Designing a minibinder against the mannose transporter component EIIAB

The starting design is an 81-residue minibinder that lays its first two helices and the following loop against EIIAB, part of the bacterial mannose phosphotransferase system.

Target sequence: MAISFVRIDDRVIHGQLVTRWARELPCDGIVAIDDEVAADPLLSQVMIGAVPDTKVWLFDVATAIAKLPKVIASDKRYFVIGKSPVTLQRLCAAGISLENHNGKINVGPMSAREQTTTIGPNQSVTAQEIAAFDYLAGLGHEIDFRLVPDASHYSWADAQKKLK

Starting binder: DFDFYELLNFIKKVRIPDKIKILLLKFAYFDDFAKFFSIEELRILIDFAEKQAKNSEYGPLFKRFKEILEEILREREREQQ

The two are predicted to dock like this:
Amino acid sequence: MAISFVRIDDRVIHGQLVTRWARELPCDGIVAIDDEVAADPLLSQVMIGAVPDTKVWLFDVATAIAKLPKVIASDKRYFVIGKSPVTLQRLCAAGISLENHNGKINVGPMSAREQTTTIGPNQSVTAQEIAAFDYLAGLGHEIDFRLVPDASHYSWADAQKKLK
Amino acid sequence: DFDFYELLNFIKKVRIPDKIKILLLKFAYFDDFAKFFSIEELRILIDFAEKQAKNSEYGPLFKRFKEILEEILREREREQQ
């Protein structure tokens, strides 16, 4: 299975966190998916530099939909990282499978923003993001809120209790 | 403790020189930013943060940022003897 890890992180590639996961899971490269990052050459340059020993492909969502089927067919191991659950929902709605060796959709930081509800110490979500998590869970994905491999964690079911 | 989301909002909304933008982005994204910055880069960022702390709606953000950078600078100066 070419996808070894699927993560949501509001910085997409967060060097301090992604390197911790890369020590635990096979990673020949990272597919980072975000429309805004893909369109910003300075941000893209910095983001690639944050993981100097690992090849990074930065795609907008449309390019990811076109390219991921070939990546998935590879004999290499890839991390797939998006900024939000909405990003992952867009991939799945276009027919991309997020089945991965780790068996979960991992969720890293999601900062407090306008119109967010806090569901954990490092995660705040909008109504659109809640709907996207429900969509992903409805496809059968287990969603695991955990910053690094040895951190405390909670499930989407736990988070839903806080949303009432 | 440090509001990286607000820093990234600042970078998006406020026009700043590309050299400053790159340094701020490195601060936000690199895993060991204390070791990435030269003393000269730290002083550039401290000066920038001091100006922003006094003259922008992002004042509290840059007051905190300046404090972080000054601690890094003090540690680096001790290490260089």

On the binder's first helix, F4 lies against the target's R11, Y5 meets S111 and R113, and K12 forms a salt bridge with E36. On the second, K21 pairs with the target's D40, while I22, L25 and Y29 cover a hydrophobic patch of L42, L43, V46 and M47. The binder's F30 extends this cover to G49 and A50.

All structures and changes in binding here are predicted rather than measured. Each mutant is built on the best design so far, called the reference, and substitutions always refer to the binder.

Is F4→W + A28→V + F36→P likely to hurt the interaction? No, it should help, and this mutant becomes the reference. W4 still lies against the target's R11, V28 keeps the backbone hydrogen bond to it, and position 36 makes no lasting contact either way. The binder's D31 even loses a hydrogen bond to Q16, so the contacts leave the gain unexplained.

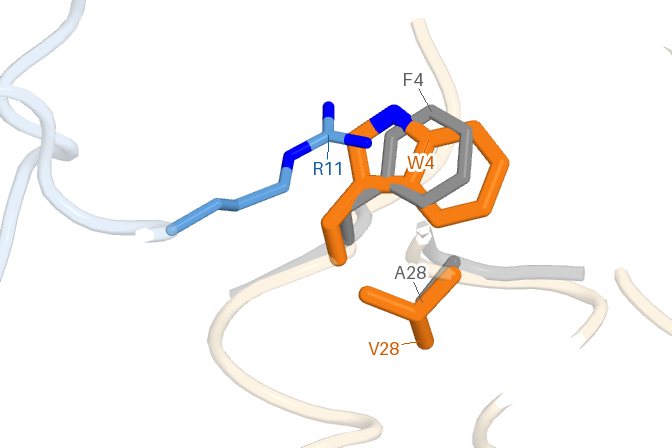
F4→W and A28→V beside the target's R11, with old side chains gray, new ones orange and target residues blue. These views use one predicted model apiece and draw its polar contacts as dashes; the text counts only contacts that most of the models share.

Which is predicted to bind more tightly, D3→N + L25→A or the reference? The mutant, so both substitutions stay. Position 3 remains away from the target. A25 keeps leucine's contact with the target's V46 but gives up L43, which the binder's I11 and K21 now reach. A smaller side chain may let the helices settle closer.

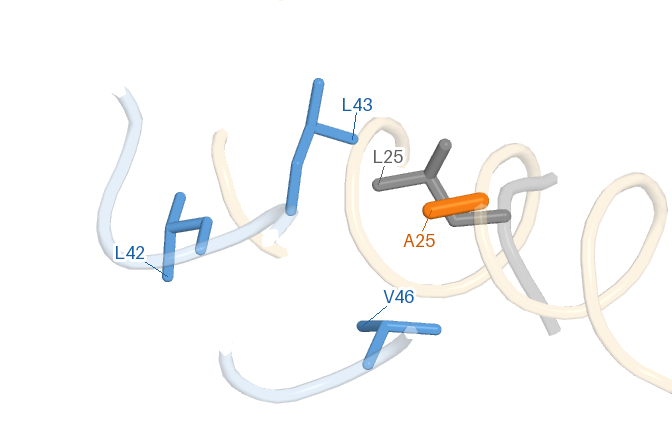
L25→A with the target's L42, L43 and V46.

Does W4→Y + L8→Q reduce predicted binding? No, it increases it, and the reference takes both. Y4 stays against the target's R11. Where L8 had no lasting partner, Q8 hydrogen-bonds to the target's K83 and the backbone of D10, plausibly because an amide can both donate and accept. The binder's N3 also gains a hydrogen bond to the A112 backbone, and its D32 a salt bridge with R11.

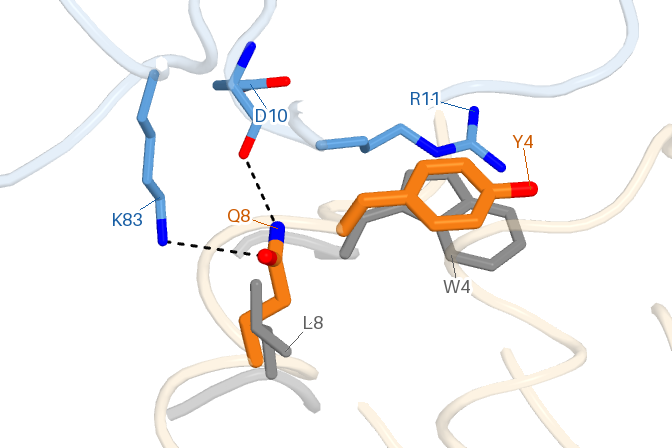
W4→Y and L8→Q with the target's D10, R11 and K83.

Should we expect K12→L + K21→R + F30→M to hurt? No, the interaction probably stays about the same, and the reference stands. L12 trades the salt bridge with the target's E36 for contact with L43, while still touching E36. R21 keeps the bridge to D40 but leaves L42 and L43, and M30 retains only A50. Gains and losses may cancel.

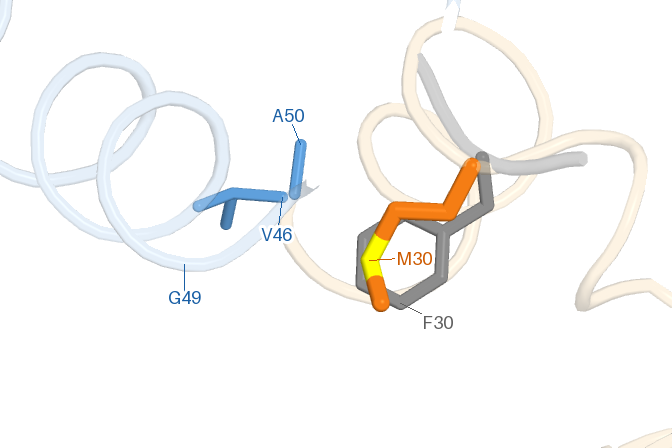
F30→M with the target's V46, G49 and A50.

Compare N3→W + F27→Q with the reference: which should bind better? The reference, by a wide margin. W3 loses the hydrogen bond to the target's A112 backbone, and Q27 loses a faint contact with R11. These losses seem small for such a drop; F27 may also support the binder's own fold.

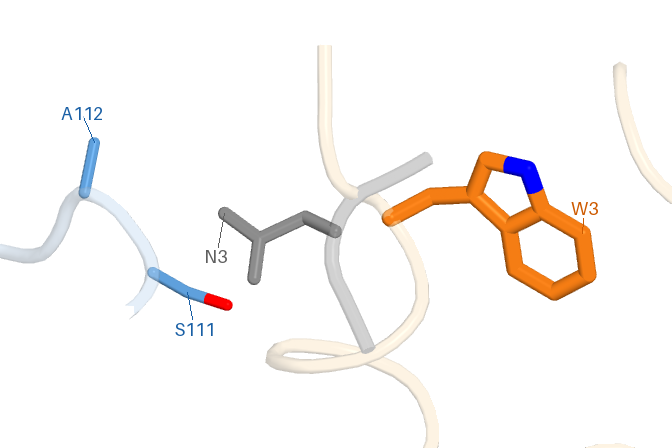
N3→W near the target's S111 and A112.

Does Y4→D + I22→Y weaken modelled binding? Yes, severely, and the mutant cannot be placed reliably on the target. Aspartate removes the ring that lay against the target's R11, while tyrosine may be too bulky where I22 met L42 and V46. Either could be responsible.

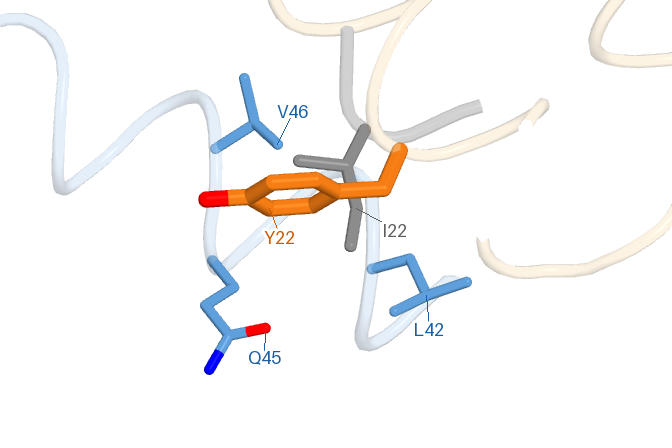
I22→Y with the target's L42, Q45 and V46.

Is Y5→F + K26→D likely to harm the interaction? Yes, greatly, and again no trustworthy bound arrangement emerges. In the reference, Y5 touches the target's K83 and R113, and K26 touches V46. Phenylalanine lacks a hydroxyl that may suit those polar neighbors, and aspartate replaces lysine's long, partly greasy chain with a short acid.

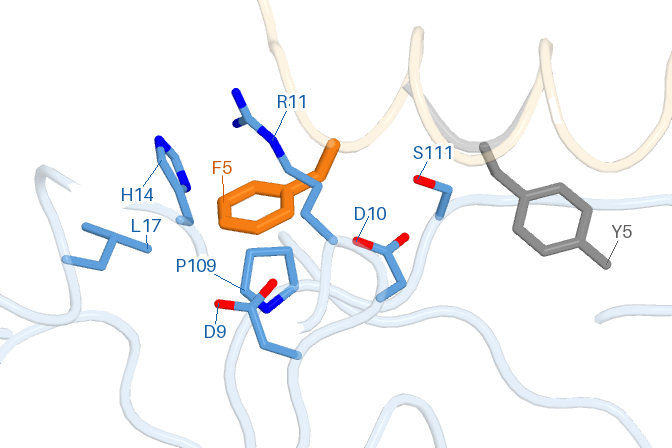
Y5→F, laid onto the earlier design's pose, with target residues including D10, R11 and S111.

Which has the stronger predicted binding, Y4→H + V28→S + Y29→L or the reference? The reference, by far. H4 still meets the target's R11, but S28 keeps only its backbone bond there, and the binder's D32 loses its bridge. L29 preserves the backbone bond to G15 while exchanging M47 for A50. Backbone bonds alone seem insufficient without well-fitting side chains around them.

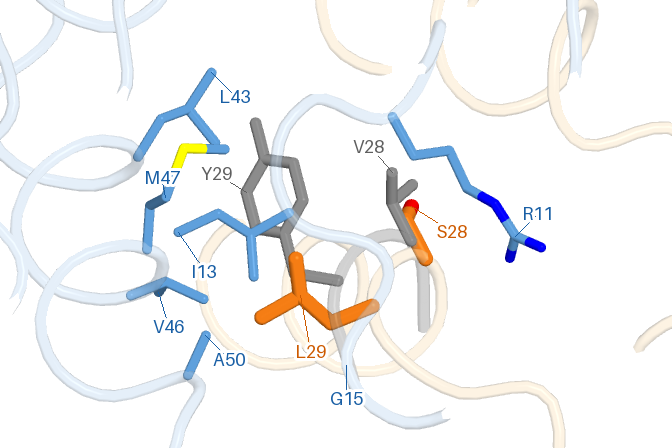
V28→S and Y29→L with target residues including R11, G15, M47 and A50.

Does A25→L + V28→A lower computed binding? Yes, sharply, leaving the binder's placement uncertain. Leucine may crowd the target's V46, and alanine offers R11 less surface than valine does. Both residues were present in the starting design, which suggests that their fit depends on the substitutions made since.

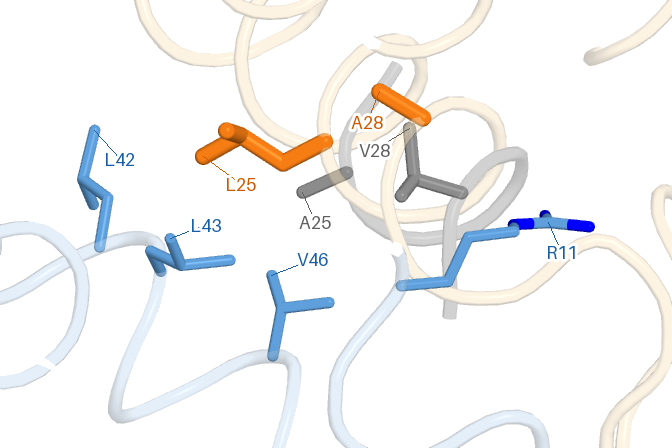
A25→L and V28→A with the target's R11, L42, L43 and V46.

Would K21→R + Y29→F + F30→M be expected to hurt? Yes, it likely does. F29 keeps tyrosine's contacts with the target's G15, V46 and M47. However, R21 leaves L43, M30 leaves V46 and G49, and the binder's I22 and K26 also slip off V46. Thinner cover of the hydrophobic patch may be the cost.

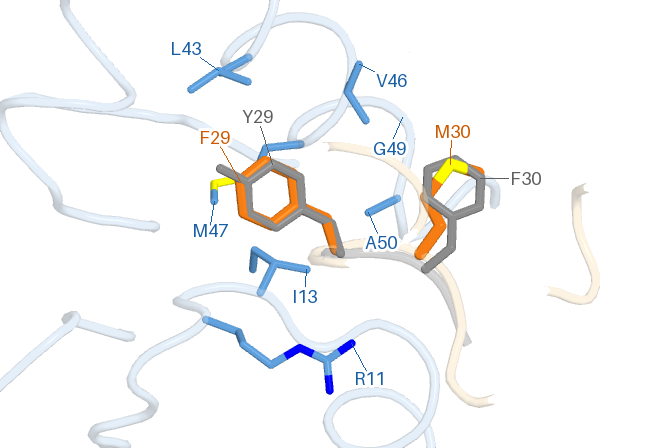
Y29→F and F30→M with target residues including V46, M47, G49 and A50.

Set Q8→R + K12→Y against the reference: which should hold the target more tightly? The reference, and the gap is large. R8 keeps the bond to the target's D10 backbone and gains salt bridges with D34 and E36, but brings its positive charge close to K83. Y12 touches E36 without lysine's bridge, and the binder's I22, K26 and Y29 leave V46. New salt bridges need not mean a better interface.

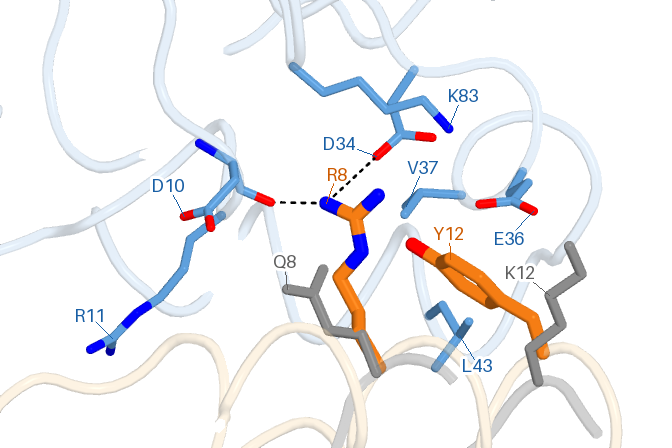
Q8→R and K12→Y with target residues including D10, D34, E36 and K83.

Does Q8→E + K21→V reduce predicted binding? Yes, heavily. E8 forms a salt bridge with the target's K83 but loses the bond to the D10 backbone, as expected of a side chain that can no longer donate one. V21 keeps L42 but loses L43 and the bridge to D40. The damage could come from either position.

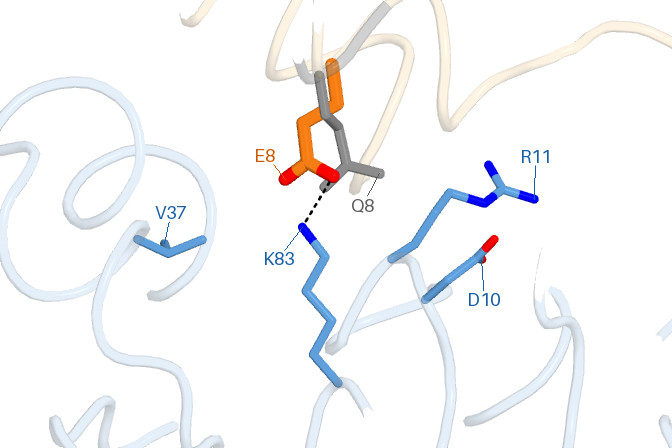
Q8→E with the target's D10, R11, V37 and K83.

Is D18→E + F30→W likely to impair the interaction? No, it probably changes little, so the reference remains. E18 touches the target's L42 as aspartate did. W30 still covers G49 and A50, and now hydrogen-bonds to the V46 backbone, while the binder's I22 leaves V46. This loop position appears to have room for a larger ring.

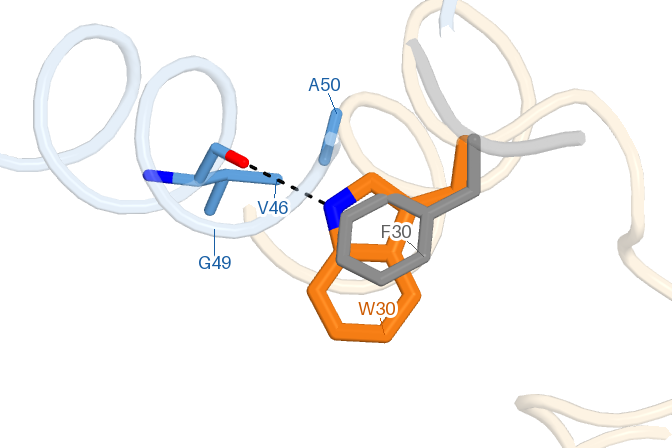
F30→W with the target's V46, G49 and A50.

Between K12→L + F33→N and the reference, which is the tighter predicted binder? The mutant, which becomes the new reference. L12 again gives up the salt bridge while touching the target's E36 and L43, and position 33 only grazes Q16 before and after. The binder's D32 loses its bridge to R11. Leucine may usefully extend the hydrophobic cover, though N33 could contribute too.

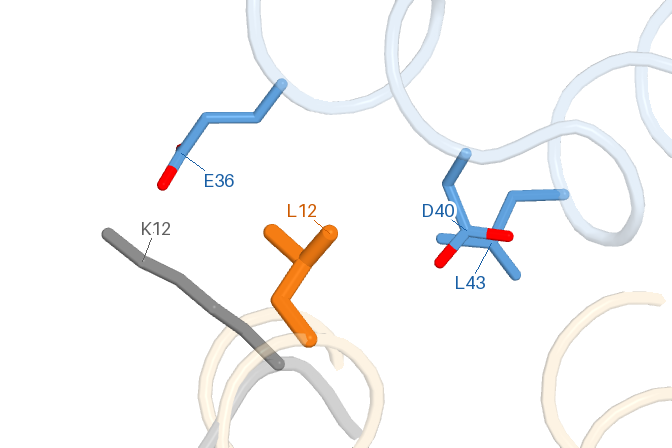
K12→L with the target's E36, D40 and L43.

Does L12→A + Y29→F reduce modelled binding? Yes, so neither is kept. A12 loses the target's L43 and scarcely reaches E36, while F29 keeps tyrosine's contacts. New bonds from the binder's F27 and D32 to R11 do not compensate. The shortened side chain is the visible loss, but both mutants carrying F29 fare worse, so the hydroxyl may matter as well.

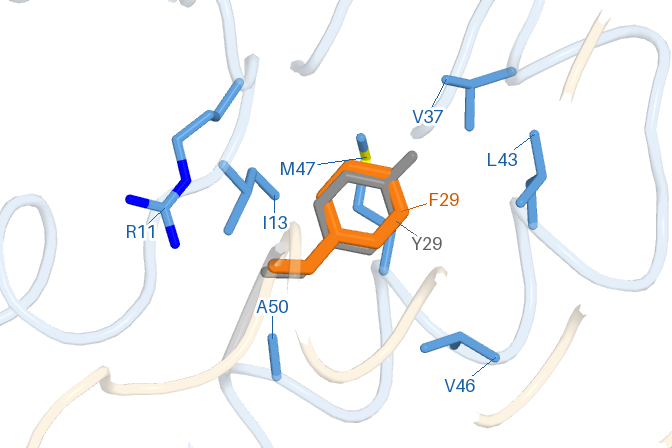
Y29→F with target residues including L43, V46 and M47.

The best design overall is therefore the one produced by K12→L + F33→N. It differs from the start by D3→N + F4→Y + L8→Q + K12→L + L25→A + A28→V + F33→N + F36→P, and is predicted to bind far better, with a confidently modelled interface.

Final binder: DFNYYELQNFILKVRIPDKIKILLAKFVYFDDNAKPFSIEELRILIDFAEKQAKNSEYGPLFKRFKEILEEILREREREQQ

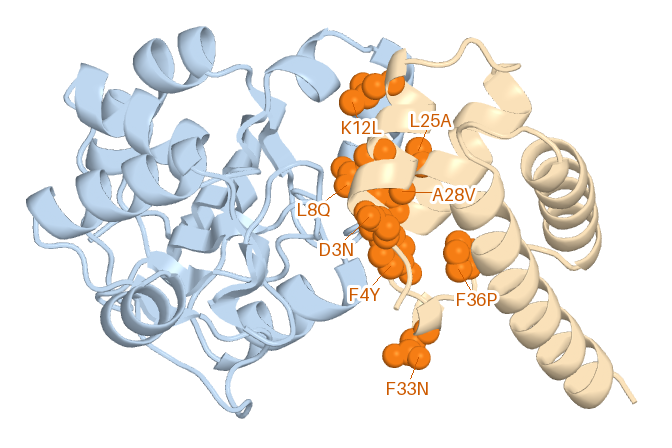
The final complex, with the target pale blue, the binder pale orange and side chains that differ from the start as orange spheres.

What, then, does this target want? Because substitutions came in groups, each preference is an inference. The predictions favor close hydrophobic cover of the target's L42, L43, V46 and M47 by the binder's I11, L12, I22, a small A25 and Y29, with a large aromatic ring at position 30 over G49 and A50. Around the target's R11, they favor the binder's Y4 and V28, with Y5 alongside and a neutral Q8 bonding to the D10 backbone. The binder's K21 supplies the salt bridge to D40, and positions 28 and 29 supply backbone bonds to R11 and G15.

The predictions argue against a charge at binder position 8, extra bulk at 22 or 25, smaller side chains at 4 or 28, alanine at 12, and removing the hydroxyl at 5 or 29. They also discourage chasing salt bridges at the expense of the hydrophobic patch.